# Mutating a minibinder against an Akkermansia YlbF family regulator

The target is a YlbF family regulator from Akkermansia.

Target sequence: MNTPVLNDNLRAATEALCNLLAKEDKVVASKAKIGLFFQNPEATKLFEEVNAYGEELRNKHLAGMPPTEEEISKFDALRENVIKNDAARGFLEARQTIDELLNTINHYLGMSIDLGRAPTPEEIEEARQRAMSAQSSCSCGGQCDKENCDCDGKCDHDHKDGGCGCGNH

Starting minibinder: SLFALFNMVAAIPEVNMNPFDDPDGDDDDGLGDSVDEFVDRAEASLAGGSPAADARVKRLLKKMSPEKREAIYRRSVERAREVLAQ

Backbone model:
Amino acid sequence: MNTPVLNDNLRAATEALCNLLAKEDKVVASKAKIGLFFQNPEATKLFEEVNAYGEELRNKHLAGMPPTEEEISKFDALRENVIKNDAARGFLEARQTIDELLNTINHYLGMSIDLGRAPTPEEIEEARQRAMSAQSSCSCGGQCDKENCDCDGKCDHDHKDGGCGCGNH
Amino acid sequence: SLFALFNMVAAIPEVNMNPFDDPDGDDDDGLGDSVDEFVDRAEASLAGGSPAADARVKRLLKKMSPEKREAIYRRSVERAREVLAQ
Repeated sequence: MNTPVLNDNLRAATEALCNLLAKEDKVVASKAKIGLFFQNPEATKLFEEVNAYGEELRNKHLAGMPPTEEEISKFDALRENVIKNDAARGFLEARQTIDELLNTINHYLGMSIDLGRAPTPEEIEEARQRAMSAQSSCSCGGQCDKENCDCDGKCDHDHKDGGCGCGNH
Repeated sequence: SLFALFNMVAAIPEVNMNPFDDPDGDDDDGLGDSVDEFVDRAEASLAGGSPAADARVKRLLKKMSPEKREAIYRRSVERAREVLAQ
């Protein structure tokens, strides 16, 4: 017997959220920026150029050669060319906007599971401020999930079955 | 869909803007695909909006040759233009 992942009430609430998300001004504007990017040959070529140079740097990194300051400067100059092009910059803005919206919604969902109720906007902001302060170190503050480690593998999880943590305290 | 192509195209510069990331695991299902086959399969899997599909596509892109990633970028842009022309 297959039970749906979402019951009827949760499914209905999810559908309502998705409909609001699709109509959100930031989402509509982001979709317009995405379309303008794909239809702009100069913008797509600028991305192709910065990608090609990034590939050169990646190849050197994989061969064990750190980038020089001149190479970093050239990469930064190519990225600046992307930012100067309105359509290419709009693509990056659309990516950031959509990511921020989805990450915020996911944060509400995760906190709701933890709290047993929806968090208040104040609770979300407090949690966001604590997370931003913790980003400045790879200590993980005792909140490190190997599958979702925000340290991007910087946190060594070689301790035995102690749960999520950067080493055992 | 246009959003699926957007996510695929956005993943390529994310790989290149972090050129110092090491390749993830050994999931090579799809590494033998032609550029067109990969774009078709990736677009189809990304159309479902699955975070797992997004992560899988990014892992495969990290393992590909630079030439193949660049070809995938160009093909994805072409397809997005075709979608917009409809």

Every structure and binding verdict here comes from computation, not from experiment.

## Round 1: P19F and R69Q

The starting design is our first reference, the best design so far. Its loop residue Pro19 rests on target Leu57 and Arg58, while its Arg69 forms a salt bridge with target Glu55.

The pair is predicted to be harmful and is dropped. The variant cannot be placed reliably on the target. Phenylalanine may fit poorly where compact proline sat, but neither mutation is tested alone.

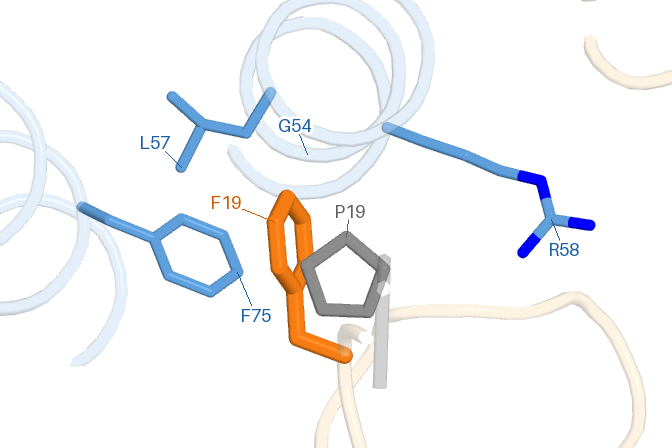
P19F overlaid on the reference pose near target Leu57 and Arg58, with the old side chain gray, the new one orange and target residues blue. Only one of the repeated predictions is pictured each time, with dashes for its possible hydrogen bonds; only those that persist from model to model count as bonds in the text.

## Round 2: D54F

Asp54, in the binder's third helix, has no steady contact with the target. Phenylalanine here comes out far behind in the prediction, so aspartate stays. No dependable complex emerges, and the reference's contacts do not explain why.

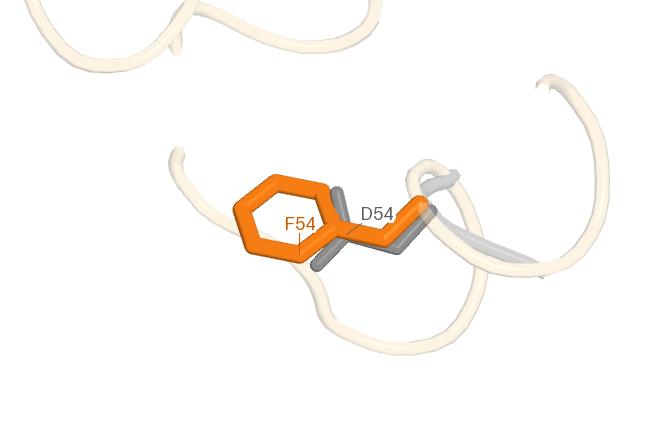
D54F overlaid on the reference pose, with no target residue close enough to draw.

## Round 3: M17Q, F20D and L60F

Binder Met17 leans on target Arg79. Binder Phe20 lies against target His61 and Pro67, its backbone hydrogen-bonded to the histidine. Leu60, in the binder's third helix, makes no lasting contact.

The trio is predicted to be very damaging and is discarded. Its binding position is uncertain. Making two greasy contact residues polar plausibly costs packing, though L60F could also disturb the fold.

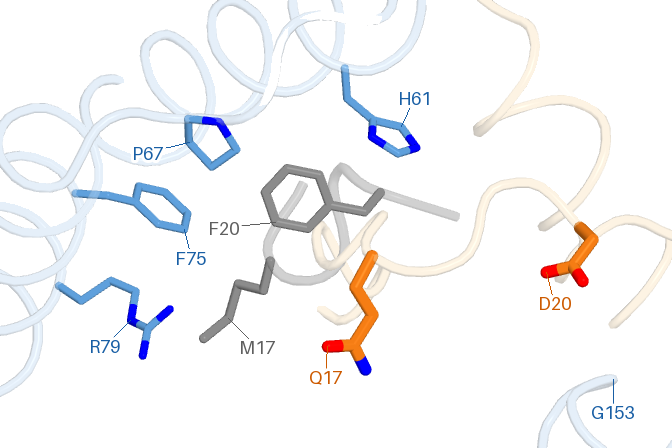
M17Q and F20D overlaid on the reference pose, near target His61, Pro67, Phe75 and Arg79.

## Round 4: D24P and I72V

Neither Asp24 in the binder's loop nor Ile72 in its fourth helix touches the target consistently. The variant is superior by the score and becomes the reference.

Pro24 now meets target Leu62, while Val72 stays out of contact. Binder Phe6 also gains target Ala94, and binder Pro19 gains target Phe75. Proline may stiffen the loop, but either mutation could be responsible.

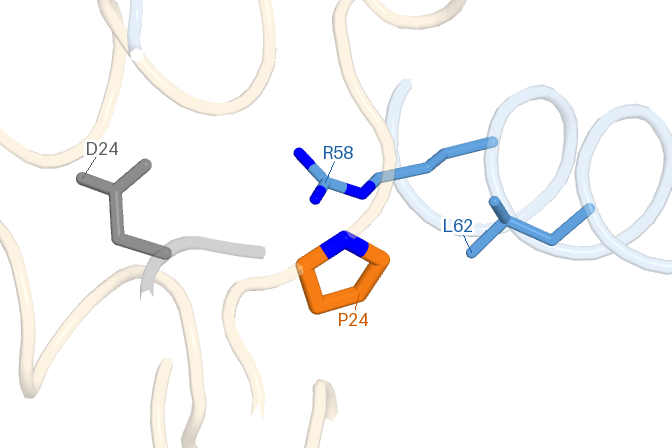
D24P beside target Arg58 and Leu62, with the old binder overlaid on the new pose.

## Round 5: E14F and R69F

Both binder residues form salt bridges: Glu14, in the first helix, with target Arg95, and Arg69 with target Glu55. The mutations are predicted to diminish binding sharply and are not kept.

The model finds no convincing arrangement. Phenylalanine cannot pair with either target charge, and its rigid ring may be hard to accommodate at one or both sites.

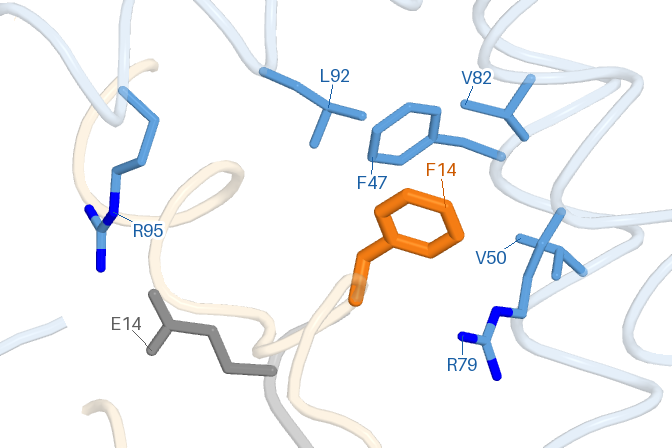
E14F overlaid on the reference pose, among target residues including Phe47, Leu92 and Arg95.

## Round 6: E70Q

Glu70, in the binder's fourth helix, sits near another negative charge, target Glu48. Glutamine is predicted to be helpful and is carried forward.

Gln70 only grazes target Ala52 and Glu55, and some packing elsewhere disappears, including binder Met17 against target Arg79. The gain may therefore reflect relief from repulsion, since glutamine keeps glutamate's size without its charge.

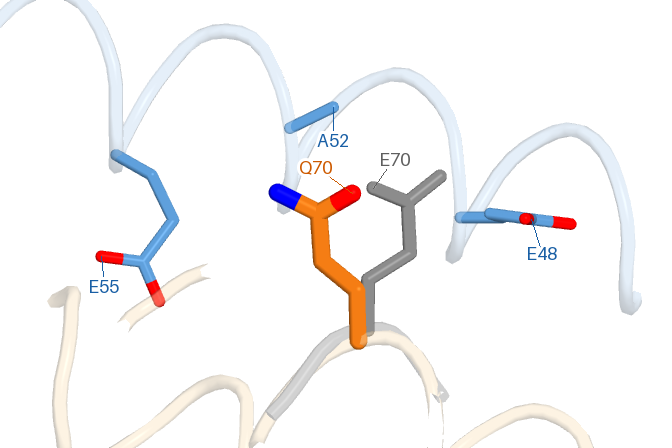
E70Q with target Glu48, Ala52 and Glu55.

## Round 7: A11Q

Ala11, in the binder's first helix, just brushes target Arg95. The mutant is far inferior by the score, so alanine remains.

Gln11 makes only glancing contact with target Asn51 and Arg95, yet the binder shifts. Its Leu2 loses target Phe38, and its Phe6 trades target Ile34 and Arg95 for Phe37 and Phe38. A small residue here probably lets the helix seat properly.

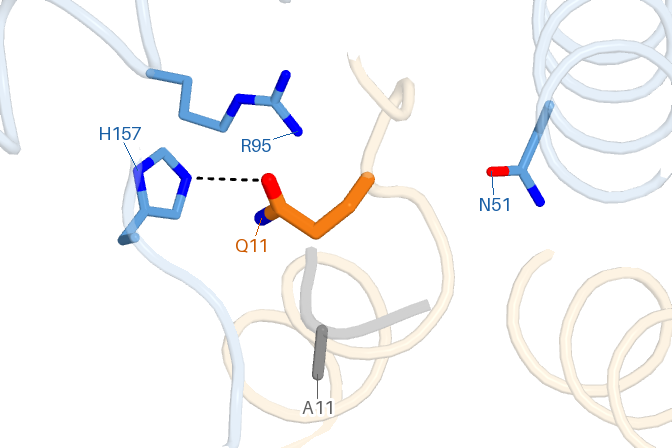
A11Q near target Asn51 and Arg95, with the old binder overlaid on the new pose.

## Round 8: L5R, A10S and D21A

In the binder's first helix, Leu5 skims target Phe38, and Ala10 nestles against target Phe91 and Arg95. Binder Asp21 has no steady partner in this reference.

Predicted to be very harmful, the set is rejected. No trustworthy pose results. Added charge and polarity beside the target's aromatic rings are a possible cause, though the loop mutation may contribute.

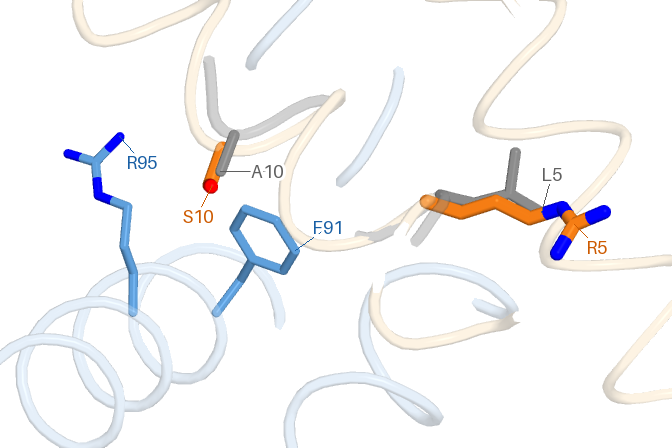
A10S and L5R, with target Phe91 and Arg95.

## Round 9: F6I and R69Y

Binder Phe6 sits among target Ile34, Phe91, Ala94 and Arg95, while binder Arg69 pairs with target Glu55. This variant comes out far behind in the prediction and is set aside.

Its placement is unresolved. Isoleucine may be too short to fill the ring's space, but its effect cannot be separated from the tyrosine's.

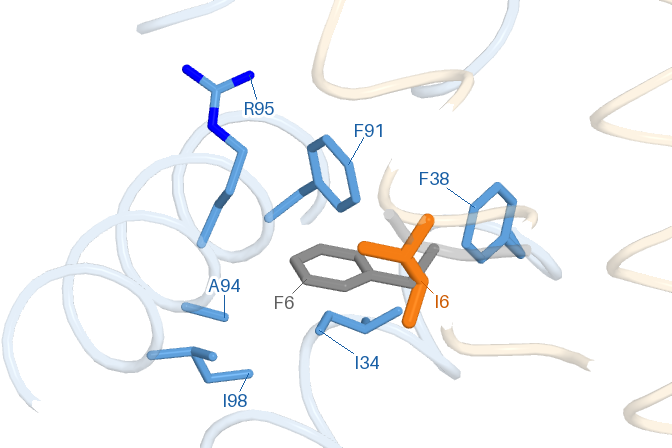
F6I among target Ile34, Phe38, Phe91, Ala94, Arg95 and Ile98.

## Round 10: L2H and R69Y

Binder Leu2 lies against target Ile34 and Phe38, and binder Arg69 still bridges to target Glu55. The combination is predicted to be highly damaging, and the reference stands.

There is no reliable complex to inspect. Polar histidine may suit that hydrophobic patch poorly, although R69Y, shared with the previous round, could account for both results.

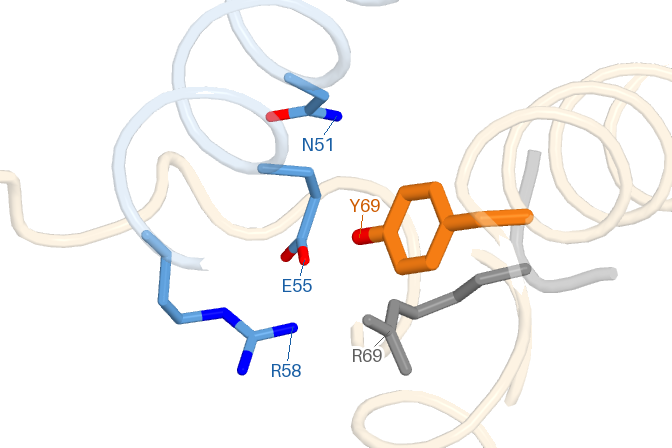
R69Y with target Asn51, Glu55 and Arg58.

## Round 11: L5D, R74K and A80S

Target Phe38 is touched lightly by binder Leu5 and more firmly by binder Ala80. Arg74, in the binder's fourth helix, forms a salt bridge with target Glu48.

By the score, the variant is far inferior, and it goes no further. The model cannot settle its position. Lysine preserves the charge, so suspicion leans toward the new polar groups near target Phe38, without proof.

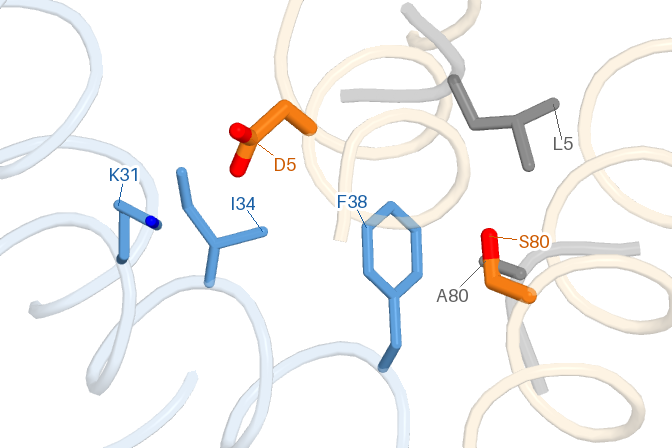
A80S and L5D overlaid on the reference pose, near target Lys31, Ile34 and Phe38.

## Round 12: P13F

Pro13, in the binder's first helix, contacts target Phe47. Phenylalanine is predicted to boost binding greatly and joins the reference.

The ring keeps target Phe47 and reaches Val50, Val82 and Leu92 as well. Binder Val9 adds target Phe37 and Phe47, and binder Phe6 adds target Ile98. Phe13 likely fills a hydrophobic pocket that proline left largely empty. Removing proline may also steady the helix.

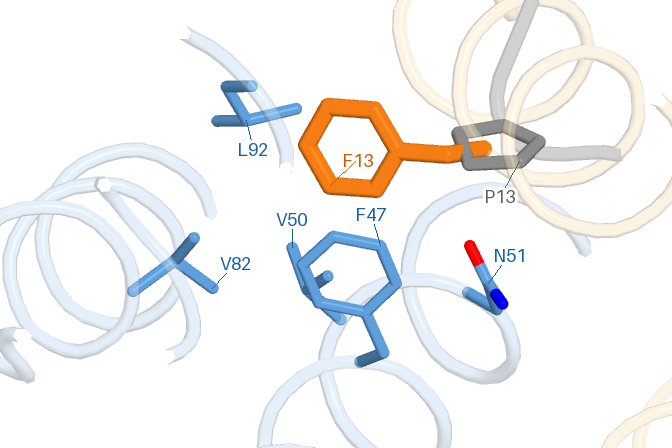
P13F among target Phe47, Val50, Asn51, Val82 and Leu92.

## Round 13: F20M and L84M

Binder Phe20 touches target Leu57, His61 and Pro67. Leu84, near the binder's end, rests on target Gly35 and Gln39. The mutations are predicted to be harmless but offer no clear gain, so neither is kept.

Met20 retains target His61 and Pro67, and Met84 keeps leucine's partners. Another sizeable hydrophobic side chain apparently serves at both sites.

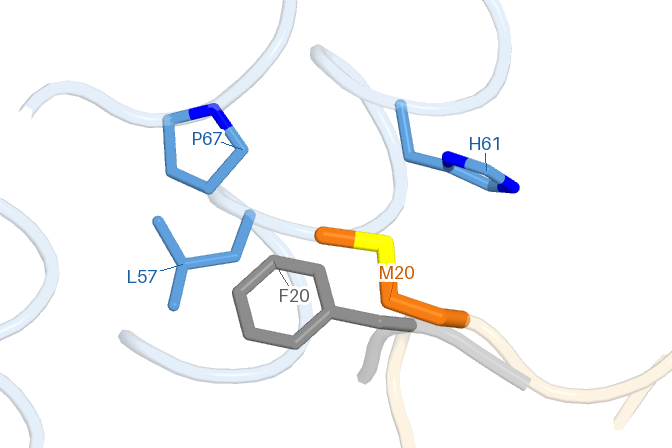
F20M with target Leu57, His61 and Pro67.

## Round 14: K62I

Lys62, in the binder's third helix, scarcely reaches target Arg58. Isoleucine comes out level in the prediction, leaving the reference unchanged.

Ile62 has no steady target contact, although binder Asn16 gains a hydrogen bond to target Asn51. The mutated position seems too peripheral to matter much.

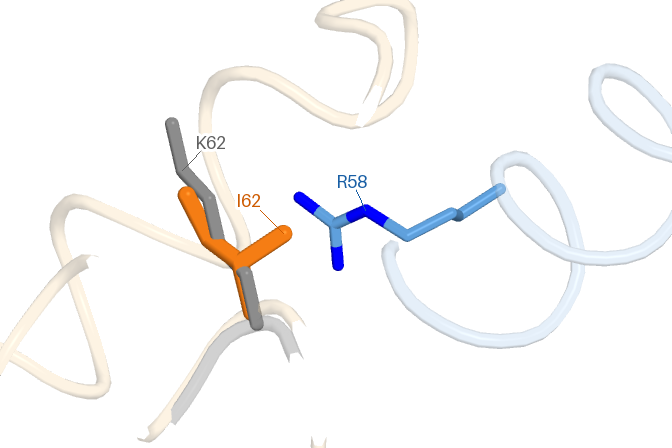
K62I beside target Arg58.

## Round 15: M8L, P24D and A52E

Met8 in the binder's first helix, Pro24 in its loop and Ala52 in its third helix all lack steady target contacts in this reference. Together the mutations are predicted to be advantageous, and all are adopted.

The new residues make no steady contacts either. However, the backbones of binder Val15 and Asn18 gain hydrogen bonds to target Arg58, and binder Asn16 bonds to target Asn51, while some packing on target Phe37 and Leu62 is lost. The benefit looks indirect, and the return of Asp24 suggests that proline is dispensable there.

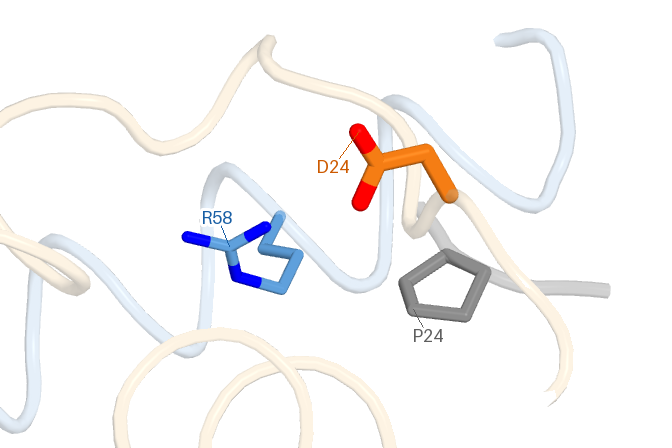
P24D near target Arg58.

## Round 16: Q70R

Binder Gln70 now lies against target Glu55 and hydrogen-bonds to it. Arginine is predicted to be tolerated, without real improvement, so glutamine stays.

Arg70 makes a salt bridge with that glutamate, but binder Asn16 and Pro66 lose their packing against it. The gains and losses may cancel.

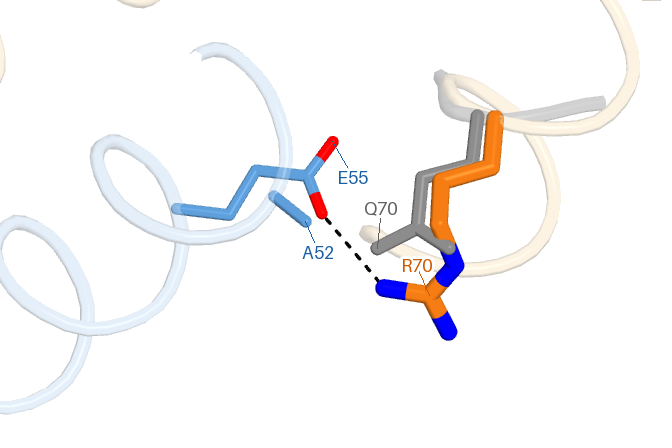
Q70R with target Ala52 and Glu55.

## Round 17: R69Q and Q70E

Binder Arg69 and Gln70 both engage target Glu55, with Arg69 also near the positive target Arg58. The variant is about even by the score and is not adopted.

Gln69 hydrogen-bonds to target Glu55, while Glu70 again faces target Glu48. Removing one repulsion may offset restoring another. The result also hints that P19F was the costlier mutation in round 1, though the surrounding sequence has changed.

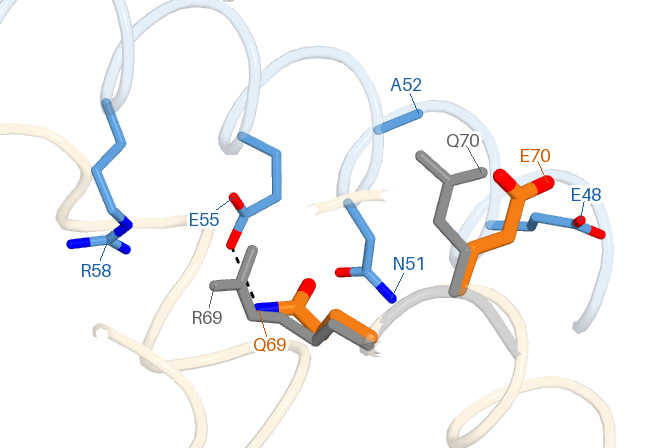
R69Q and Q70E among target residues including Glu48, Glu55 and Arg58.

## Round 18: R69V

Binder Arg69, the salt-bridge partner of target Glu55, now changes alone. Valine is predicted to be harmless but no better, and the reference keeps arginine.

Val69 nestles against that glutamate, while binder Gln70 loses its hold on it. The salt bridge thus appears optional, perhaps because nearby target Arg58 offsets its benefit. Earlier setbacks involving this position more likely stem from aromatic bulk or the accompanying mutations.

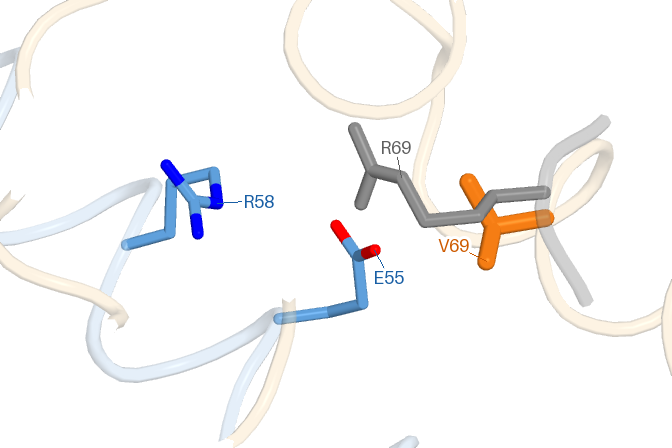
R69V with target Glu55 and Arg58.

## The final design: M8L, P13F, A52E, E70Q and I72V

The best design is the reference from round 15, which comes out far ahead of the start in the prediction and has a confidently modelled interface.

Final sequence: SLFALFNLVAAIFEVNMNPFDDPDGDDDDGLGDSVDEFVDRAEASLAGGSPEADARVKRLLKKMSPEKRQAVYRRSVERAREVLAQ

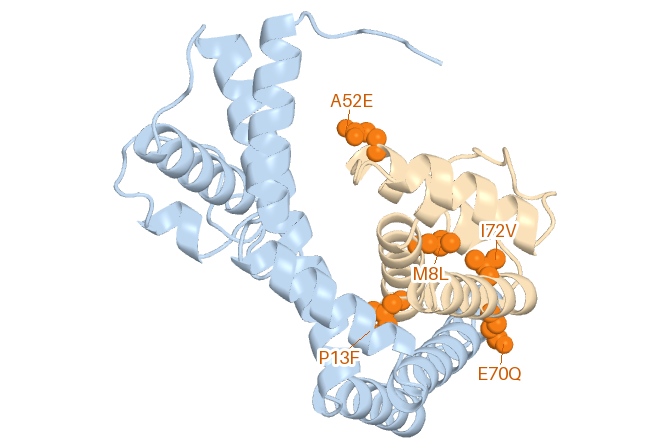
The final complex, with the target pale blue, the binder pale orange and side chains that differ from the start as orange spheres.

## What this target wants

The predictions favor a hydrophobic face on the binder's first helix. The clearest evidence is for Phe13, amid target Phe47, Val50, Val82 and Leu92. Binder Leu2, Phe6, Val9 and Ala10 extend that face across target Ile34, Phe38 and Phe91, and position 11 does better with alanine than with glutamine.

In the binder's loop, they favor keeping Pro19 and a hydrophobic residue at 20, with backbone hydrogen bonds to target Arg58 and His61. Along its fourth helix, Tyr73, Val77, Ala80 and Leu84 supply packing, and Arg74 pairs with target Glu48. Near target Glu55, binder position 70 accepts glutamine or arginine, and 69 needs no charge. Binder Glu14 and Asp54 both pair with target Arg95 in the final model, a possible explanation for the D54F result.

The predictions argue against replacing those acids with aromatic rings, putting negative charge beside target Glu48, or making the hydrophobic contacts polar, though much of that evidence comes from combined mutations.